Reshaping a minibinder against 3-dehydroquinate dehydratase

The binder covers a largely hydrophobic groove between two β-strands of its target, a 3-dehydroquinate dehydratase from an Alphaproteobacteria bacterium, along with the face of a neighbouring helix. The 69-residue binder lays its own strand in the groove, hydrogen-bonding to the backbone on both sides, while its two helices rest alongside. The structures and outcomes described here are a model's predictions, unverified by measurement.

Target sequence: MLGVREPDVYGFKNLSAIALECEEYASELGCTIDFRQTNIEGEMVTIIQEAHGPCAGVIINGGAYAHTSVALADALRILEVPIIEVHITNTYKREPYRRHSYIAETAAGVICGFGGHGYLLALDAMRALLEE

Starting binder: RRERLEAVFERNLEAARRGPGSQLFIYLIIFYNNGEYMSEEDQEDIEFLRESAAEVRAVAKAADEAASQ

Here is the predicted structure of the unmutated complex.
């Protein structure tokens, strides 16, 4: 109970725990998660390109690349599905350069500051967008 | 943990077999660079999730094609 609802750096302590929570919640909503992790910008661009066609929506945490990467934004603009940006931390409480996100320019919404729980909030928001 | 992963996979697979539009695919794309090493168990679980999603997608595609005849 406590571990999965406590915000910390990632809210779950490891990536597989967050992926499982998201997949379970998404399944209740009639969705399957295509879970992709990388720390390499070019791989993230490629993953976004692969999503074109088969995906109904994208939830993306671009890390620092959100603040620097026109390439991610350009790839995301090709998609014609809802995009939600997630940040683990509240970027408005950090360095000024984190107040702008190229990813946010493509997104229907941004969720920041809730740790790993932010991904579950994003799934709930995605459900609402897809019901439109 | 692995039992929960398998249960979700089976549920998604069954839903995909029901026909067109029965499963929606959400890409969850995460930058993950916190300096921590991922355990072999965590790596295996993540790989299972990716392979499971690919299989559900293949089944959904086959069901969509069958329904379009």
């Amino acid at each position: 109970m406590l571990g999965v609802r406590e915000p910390d750096v990632y809210g779950f302590k490891n990536l597989s725990a967050i992926a499982l929570e998201c997949e379970e919640y998404a399944s209740e909503l009639g969705c399957t998660i295509d879970f992709r992790q990388t720390n390499i910008e070019g791989e993230m661009v490629t993953i976004i390109q692969e999503a074109h066609g088969p995906c109904a929506g994208v939830i993306i945490n671009g890390g620092a690349y959100a603040h620097t990467s026109v390439a991610l934004a350009d790839a995301l603009r090709i998609l014609e599905v809802p995009i939600i940006e997630v940040h683990i931390t509240n970027t408005y409480k950090r360095e000024p350069y984190r107040r702008h996100s190229y990813i946010a320019e493509t997104a229907a919404g941004v969720i920041c500051g809730f740790g790993g729980h932010g991904y579950l909030l994003a799934l709930d928001a995605m459900r609402a967008l897809l019901e439109e | 943990r692995r039992e929960r992963l398998e249960a979700v996979f089976e549920r998604n697979l069954e839903a995909a077999r029901r026909g067109p539009g029965s499963q929606l695919f959400i890409y969850l794309i995460i930058f993950y660079n916190n300096g921590e090493y991922m355990s072999e168990e965590d790596q295996e679980d993540i790989e299972f999730l990716r392979e499971s999603a690919a299989e559900v997608r293949a089944v959904a595609k086959a069901a969509d094609e069958a329904a379009s005849q």

Each trial mutates the template, meaning the best binder so far, and is compared with it. Mutations come in groups, so no outcome can be pinned firmly on one alone.

Q: In trial 1, do I29V, Y32T and L49Y help or harm predicted binding? The binder's strand residue Ile29 touches target Met44, Ile47, Ile48 and Ile60, its Tyr32 touches Leu15, and its Leu49 touches Ala19 and Glu23.

A: They harm it. Binder Thr32 trades target Leu15 for Gln37 and Thr38, and binder Tyr49 gains nothing. The shorter Val29 misses target Ile48, probably underfilling a hydrophobic pocket.

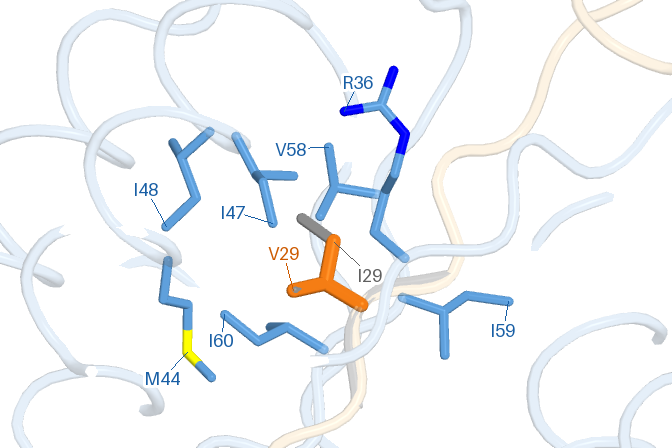
I29V near target Met44, Ile47 and Ile48, with the old side chain gray, the new one orange and target residues blue. These views use one predicted model apiece and draw its polar contacts as dashes; only those that persist from model to model count as bonds in the text.

Q: Does predicted binding survive trial 2's Y27F, I30Y and F31L? In the binder's strand, Tyr27 hydrogen-bonds to target Asp34, Ile30 lies against Leu15, Phe35 and Tyr119, and Phe31 meets Asn39 and Tyr65.

A: No, it weakens sharply. The model finds no reliable placement for the binder, so contacts cannot explain the loss.

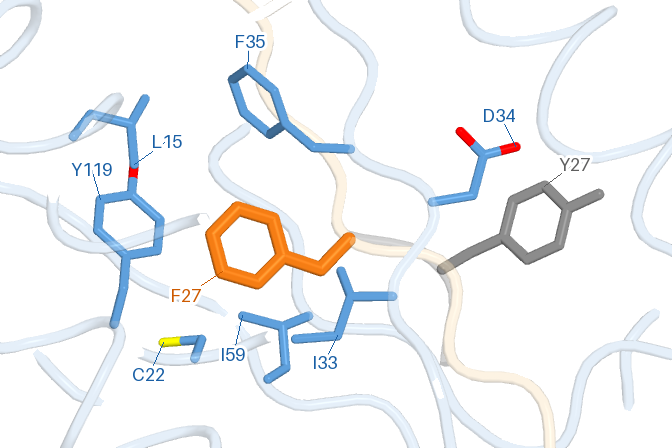
Y27F, with target Ile33, Asp34 and Phe35.

Q: How does trial 3, with I26L, F31Y and N33E, fare against the template? Binder Ile26 nestles among target Cys31, Ile33, Ile59 and Met126, binder Phe31 rests by Tyr65, and the binder's loop residue Asn33 grazes Asn39.

A: It is predicted to fare better, and becomes the template. Binder Leu26 gives up target Ile33 and Ile59, Tyr31 keeps its neighbours, and Glu33 hydrogen-bonds to target Tyr10. That bond may help, though it does not persist in later models.

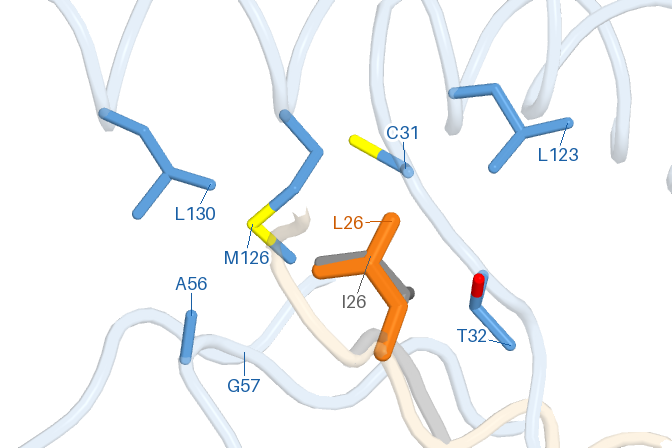
I26L, with target Cys31, Ala56 and Met126.

Q: What do R1M, L24R and L49I do to binding in trial 4? Binder Arg1 hydrogen-bonds to target Asn14 and Ser16, strand residue Leu24 touches target Ala56, and helix residue Leu49 touches target Glu23 and Phe35.

A: They greatly enhance predicted binding, and all carry forward. Binder Met1 lies over target Ser16, Ala17 and Leu20, binder Arg24 reaches Leu130, and binder Ile49 keeps Glu23. The binder's Phe9 now meets Glu23 too. Closer nonpolar packing along the target's helix may contribute.

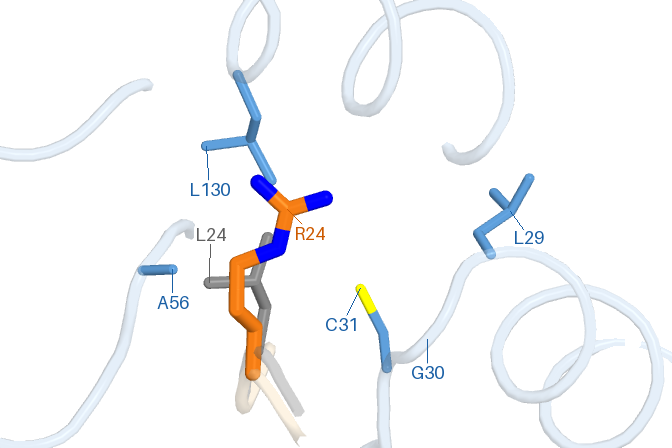
L24R, with target Gly30, Ala56 and Leu130.

Q: Would trial 5's R11F, Q23I and L26I hurt the binder's grip? Its Arg11 and Gln23 hydrogen-bond to target Ser27 and Thr32 respectively, and its Leu26 touches Cys31 and Met126.

A: Yes, the predicted grip weakens. Binder Ile26 regains target Ile33 and Ile59 but loses Met126. Phe11 and Ile23 replace hydrogen bonds with nonpolar contact, probably a poor match for the target's hydroxyl groups.

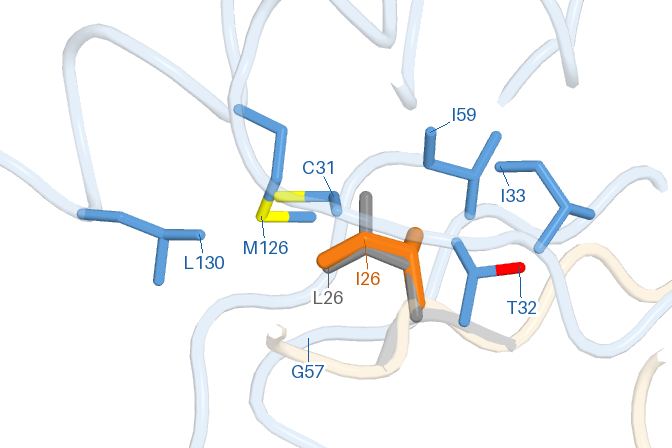
L26I, with target Ile33, Ile59 and Met126.

Q: In trial 6, do F9Y, L26Y and L28T help or harm? Binder Phe9 touches target Glu23, binder Leu26 sits by Met126, and binder Leu28 fills a pocket of Cys22, Ile33, Phe35, Ile59 and Tyr119.

A: They harm predicted binding severely. Binder Tyr9 loses steady contact, while Tyr26 reaches target Leu123 and Leu130. The small, polar Thr28 side chain touches only target Phe35, likely leaving a cavity.

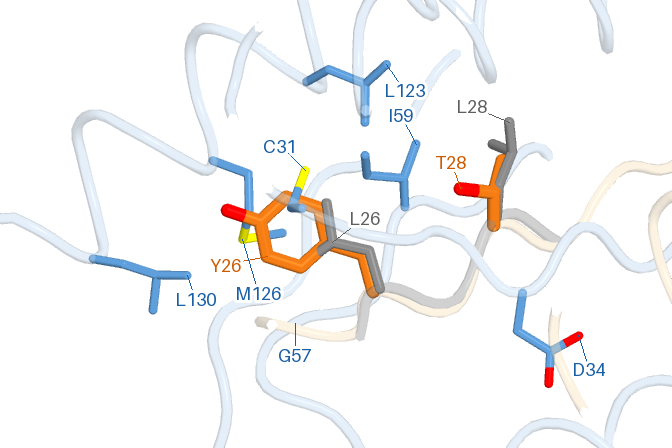
L26Y and L28T, with target Ile59, Leu123 and Met126.

Q: Does binding survive trial 7's F9A, L26I and I29L intact? The binder's Phe9, Leu26 and Ile29 lean on target Glu23, Met126 and the Ile47 pocket, respectively.

A: No, it is predicted to weaken markedly. Binder Ala9 loses target Glu23 and binder Ile26 loses Met126, while binder Leu29 keeps its pocket and adds Arg36. The lost packing may matter, as may leucine's lower preference for strands.

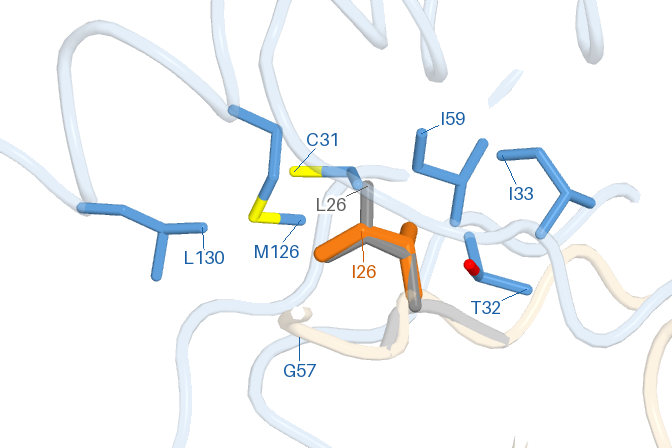
L26I, with target Cys31, Ile33 and Met126.

Q: How does trial 8, with L28S, I29P and R50D, compare with the template? Binder Leu28 and Ile29 fill pockets on opposite faces of the sheet, and binder Arg50 sits near the like-charged target Arg36.

A: It is predicted to fare far worse. The binder shifts, Ser28 and Pro29 leave their pockets, and Asp50 only brushes target Phe35. Proline has no backbone NH to donate, which probably disrupts strand pairing.

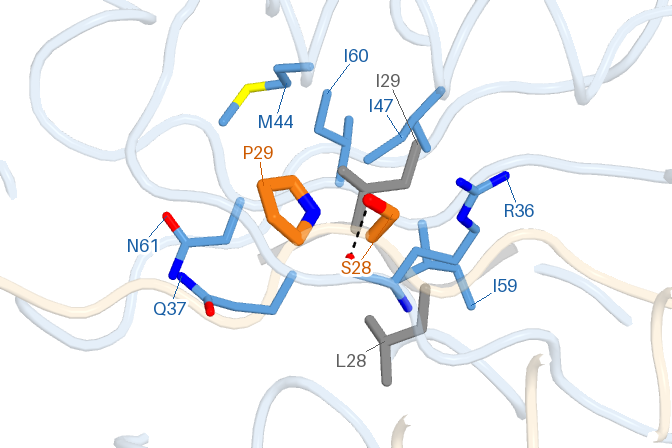
I29P and L28S, with target Gln37, Ile59 and Asn61.

Q: What do trial 9's M1R, M38G and I49L do to binding? Binder Met1 covers target Ser16, Ala17 and Leu20, the binder's loop residue Met38 skims Leu15, and its Ile49 meets Glu23.

A: They strongly impair predicted binding. Binder Arg1 only grazes target Leu20 and Gly38 makes no lasting contact. Binder Leu49 adds target Ala19, but binder Phe9 leaves Glu23. Undoing packing gained in trial 4 is a plausible cause.

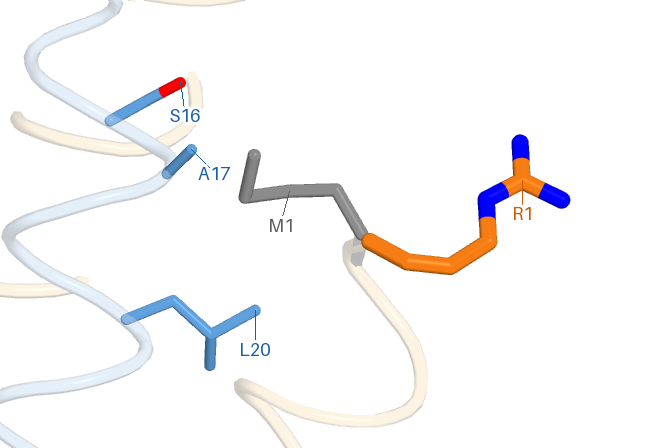
M1R, with target Ser16, Ala17 and Leu20.

Q: Would Y27N, E33T and Y37W hurt the grip in trial 10? Binder Tyr27 spans target Asp34, Arg36, Ile47, Ala51 and Cys55, while the binder's loop residues Glu33 and Tyr37 make little or no contact.

A: Yes, the predicted grip is much weaker. Binder Thr33 and Trp37 stay peripheral. Asn27 keeps its backbone bonds but its side chain touches only target Ala51, suggesting that the broad ring matters.

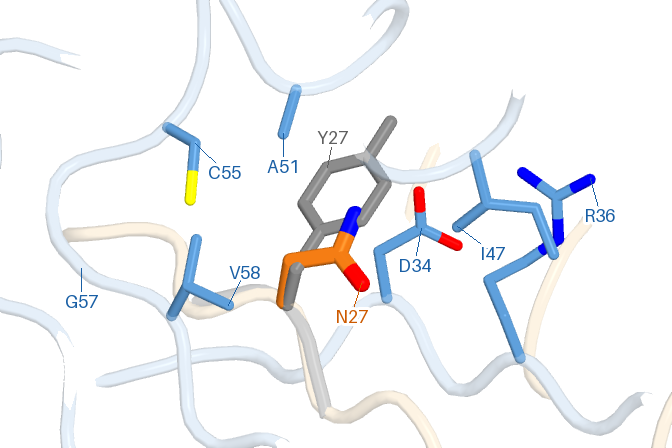
Y27N, with target Asp34, Ile47 and Ala51.

Q: In trial 11, do R4K, Y27H and R57K help or harm? The binder's helix residues Arg4 and Arg57 form salt bridges with target Glu24 and Asp34 respectively, and its Tyr27 reaches Arg36 and Ile47.

A: They harm predicted binding. Binder Lys57 keeps its bridge, but Lys4 does not. His27 hydrogen-bonds to target Asp34 yet misses Arg36 and Ile47. Shorter reach at positions 4 and 27 may be responsible.

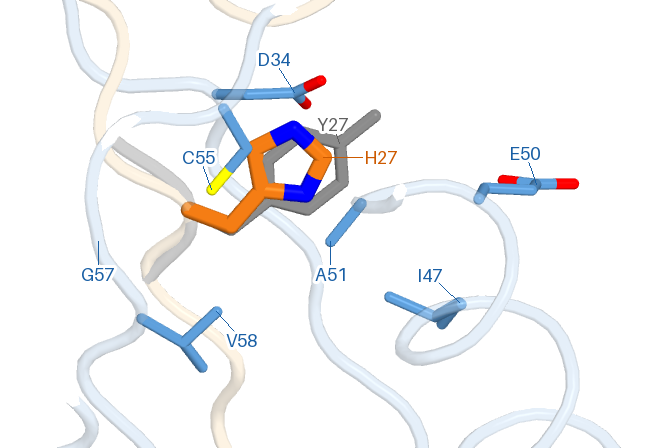
Y27H, with target Asp34, Ile47 and Cys55.

Q: Does binding survive trial 12's L28N, I29H and M38T? Binder Leu28 and Ile29 occupy the target's Phe35 and Ile47 pockets, and binder Met38 brushes Leu15.

A: No, predicted binding falls steeply. The strand slips, moving binder Asn28 to target Met44 and Ile60 and binder His29 to Leu15 and Tyr119, while Thr38 is out of contact. Polar side chains apparently cannot hold the strand in register.

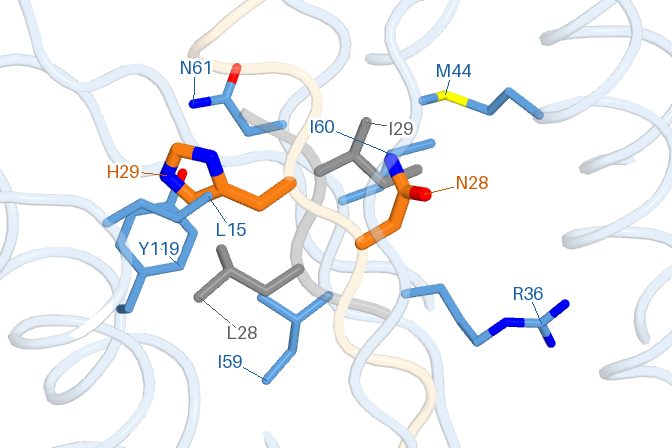
I29H and L28N, with the old binder laid onto the new pose, near target Met44, Ile60 and Tyr119.

Q: How does trial 13 fare with F9S, N12Q and I30Q? Binder Phe9 touches target Glu23, binder Asn12 hydrogen-bonds to Ser27 and Thr32, and binder Ile30 rests on Phe35 and Tyr119.

A: Far worse, by prediction. Binder Ser9 loses contact, and Gln12 bonds to the backbone of target Cys31 instead. Binder Gln30 hydrogen-bonds to target Tyr119 but leaves Phe35, probably a poor trade in a hydrophobic site.

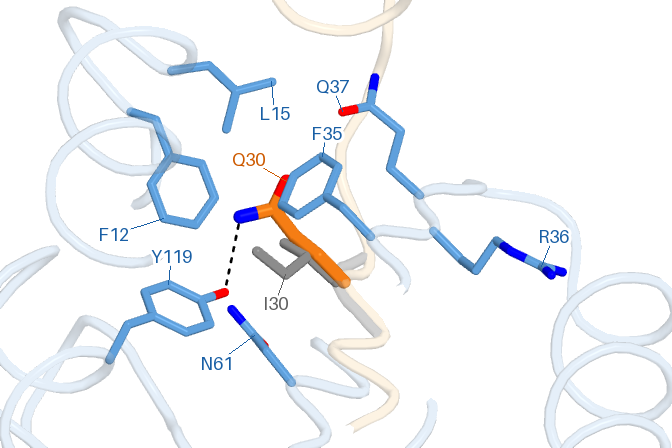
I30Q, with target Phe35 and Tyr119.

Q: What do V8F, F9W and L28F do in trial 14? Binder Val8 touches target Glu23 and Glu24, binder Phe9 touches Glu23, and binder Leu28 sits in the Phe35 pocket.

A: They greatly impair predicted binding. Binder Phe8 trades target Glu23 for Ser27, binder Trp9 adds Thr32, and binder Phe28 adds Leu123. These contacts do not explain the loss, though crowding is possible.

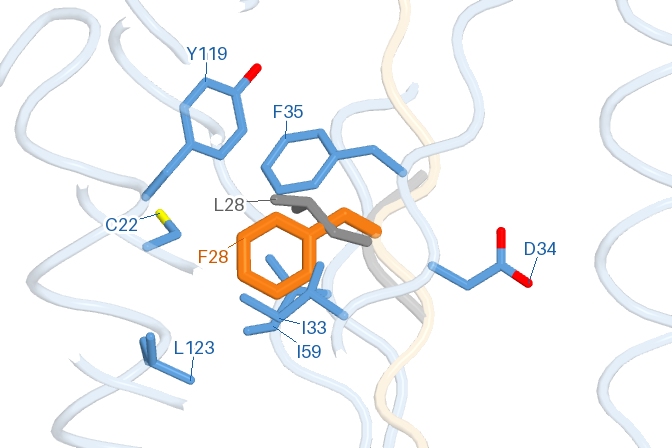
L28F, with target Phe35, Tyr119 and Leu123.

Q: Would trial 15's M1Q, Q23F and I30M hurt the grip? Binder Met1 covers target Ala17 and Leu20, binder Gln23 hydrogen-bonds to Thr32, and binder Ile30 touches Phe35 and Tyr119.

A: Yes, binding is expected to weaken. Binder Gln1 bonds to target Ser16 but leaves Ala17, Phe23 cannot keep the Thr32 bonds, and binder Met30 adds target Leu15 and Gln37. The losses presumably outweigh the extra reach.

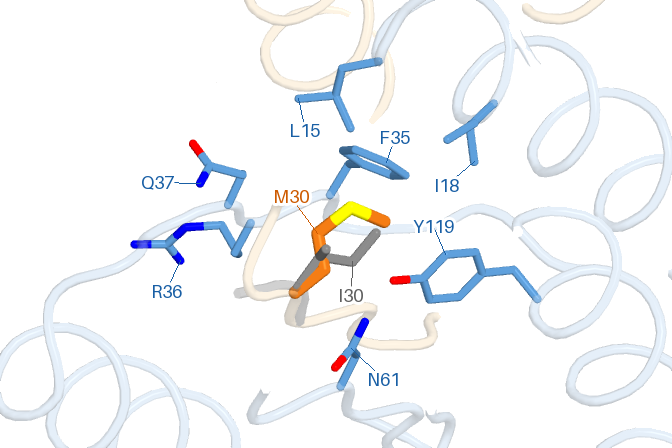
I30M, with target Leu15, Phe35 and Gln37.

Q: In trial 16, do R11L, N12T and Y31N help or harm? Binder Arg11 and Asn12 hydrogen-bond to target Ser27, Asn12 also to Thr32, and binder Tyr31 lies against Asn39, Gly62, Gly63 and Tyr65.

A: They do considerable harm to predicted binding. Binder Leu11 and Thr12 lose those bonds. Binder Asn31 bonds to the backbone of target Gly62 but abandons Asn39 and Tyr65. Both losses probably count.

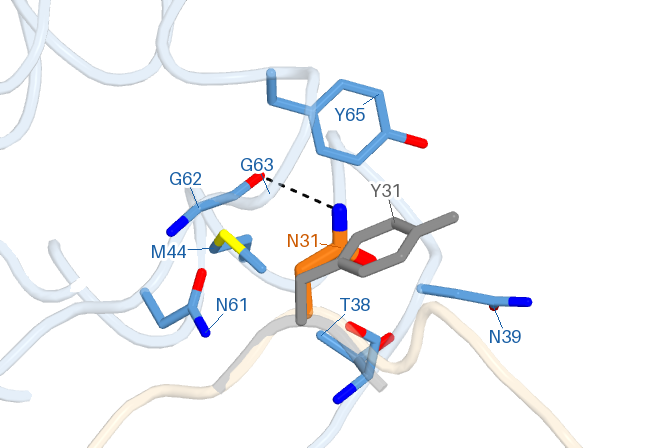
Y31N, with target Asn39, Gly62 and Tyr65.

Q: Does binding survive trial 17's R4E, I30L and I49G? Binder Arg4 pairs with target Glu24, binder Ile30 touches Phe35 and Tyr119, and binder Ile49 meets Glu23.

A: No, it is modelled as much weaker. Binder Leu30 adds target Leu15 and Gln37, but binder Glu4 faces the like-charged Glu24 and Gly49 hardly reaches Glu23. Repulsion and a loosened binder helix are likely causes.

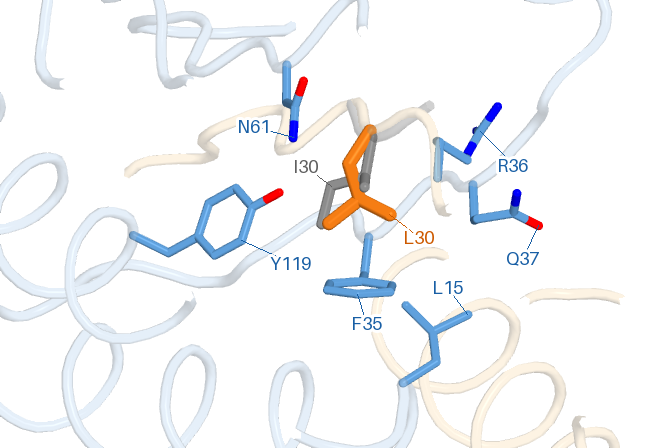
I30L, with target Leu15, Phe35 and Tyr119.

Q: How does trial 18, with L26K, Y37E and A53L, compare with the template? Binder Leu26 sits among target Cys31, Ala56 and Met126, binder Tyr37 has no lasting contact, and binder Ala53 skims Thr32, Ile33 and Asp34.

A: It is predicted to fare far worse, with no trustworthy bound structure. Burying lysine's charge in a nonpolar pocket could be costly, but no contacts are available to support this.

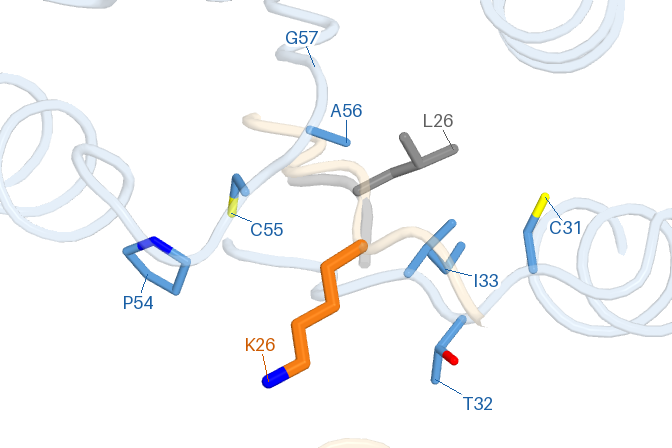
L26K, with target Cys31, Ile33 and Ala56.

Q: What do R24Q, L28H and I49L do in trial 19? Binder Arg24 touches target Leu130, binder Leu28 reaches Tyr119 in the Phe35 pocket, and binder Ile49 meets Glu23.

A: They sharply impair predicted binding. Binder Gln24 trades target Leu130 for Ala56, and binder Leu49 adds Ala19 while binder Phe9 again leaves Glu23. His28 misses target Tyr119 and puts a polar ring in a hydrophobic pocket, probably at a cost.

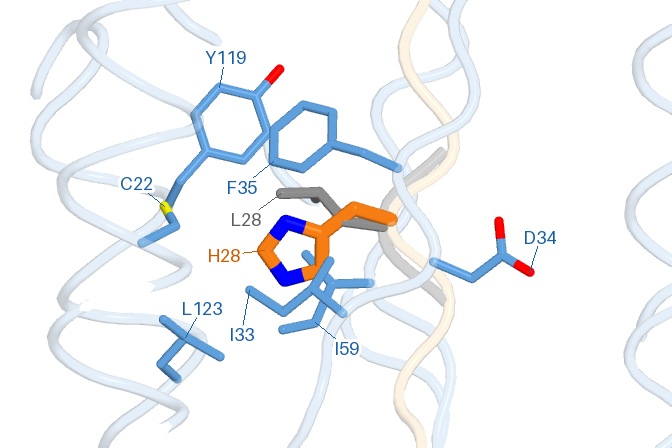
L28H, with target Cys22, Phe35 and Tyr119.

The best design is that of trial 4, carrying R1M, L24R, I26L, F31Y, N33E and L49I. It is predicted to bind far better than the start, with a confidently modelled interface.

Final binder: MRERLEAVFERNLEAARRGPGSQRFLYLIIYYENGEYMSEEDQEDIEFIRESAAEVRAVAKAADEAASQ

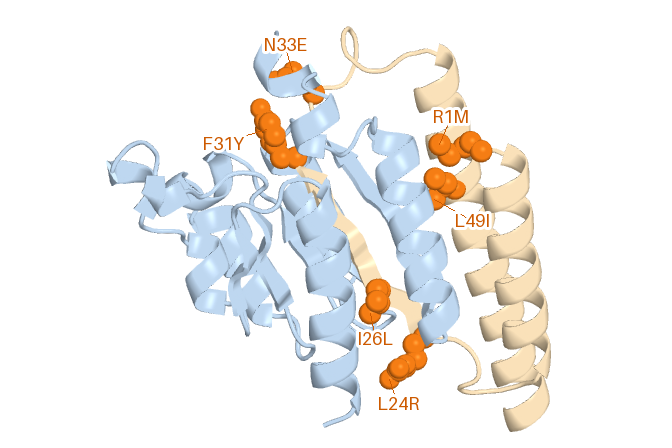
The final complex, with the target pale blue, the binder pale orange and side chains that differ from the start as orange spheres.

The predictions favor a binder strand, positions 24 to 31, paired with target backbone on both sides. Its core needs aliphatic side chains: Leu26 by target Met126, Leu28 in the Phe35 pocket, Ile29 by Ile47 and Ile48, and Ile30 by Tyr119. Broad aromatic rings suit binder positions 27 and 31, with tyrosine at both in the best design.

Around the strand, the predictions favor nonpolar binder Met1, Phe9 and Ile49 against the target's helix, and a long Arg24 reaching target Leu130. Binder Arg11, Asn12 and Gln23 supply hydrogen bonds to target Ser27 and Thr32, while binder Arg4 and Arg57 pair with target Glu24 and Asp34. With the caution that no mutation is tested alone, they argue against proline in the strand, polar or undersized residues in its pockets, extra bulk at position 28, and a negative charge facing target Glu24.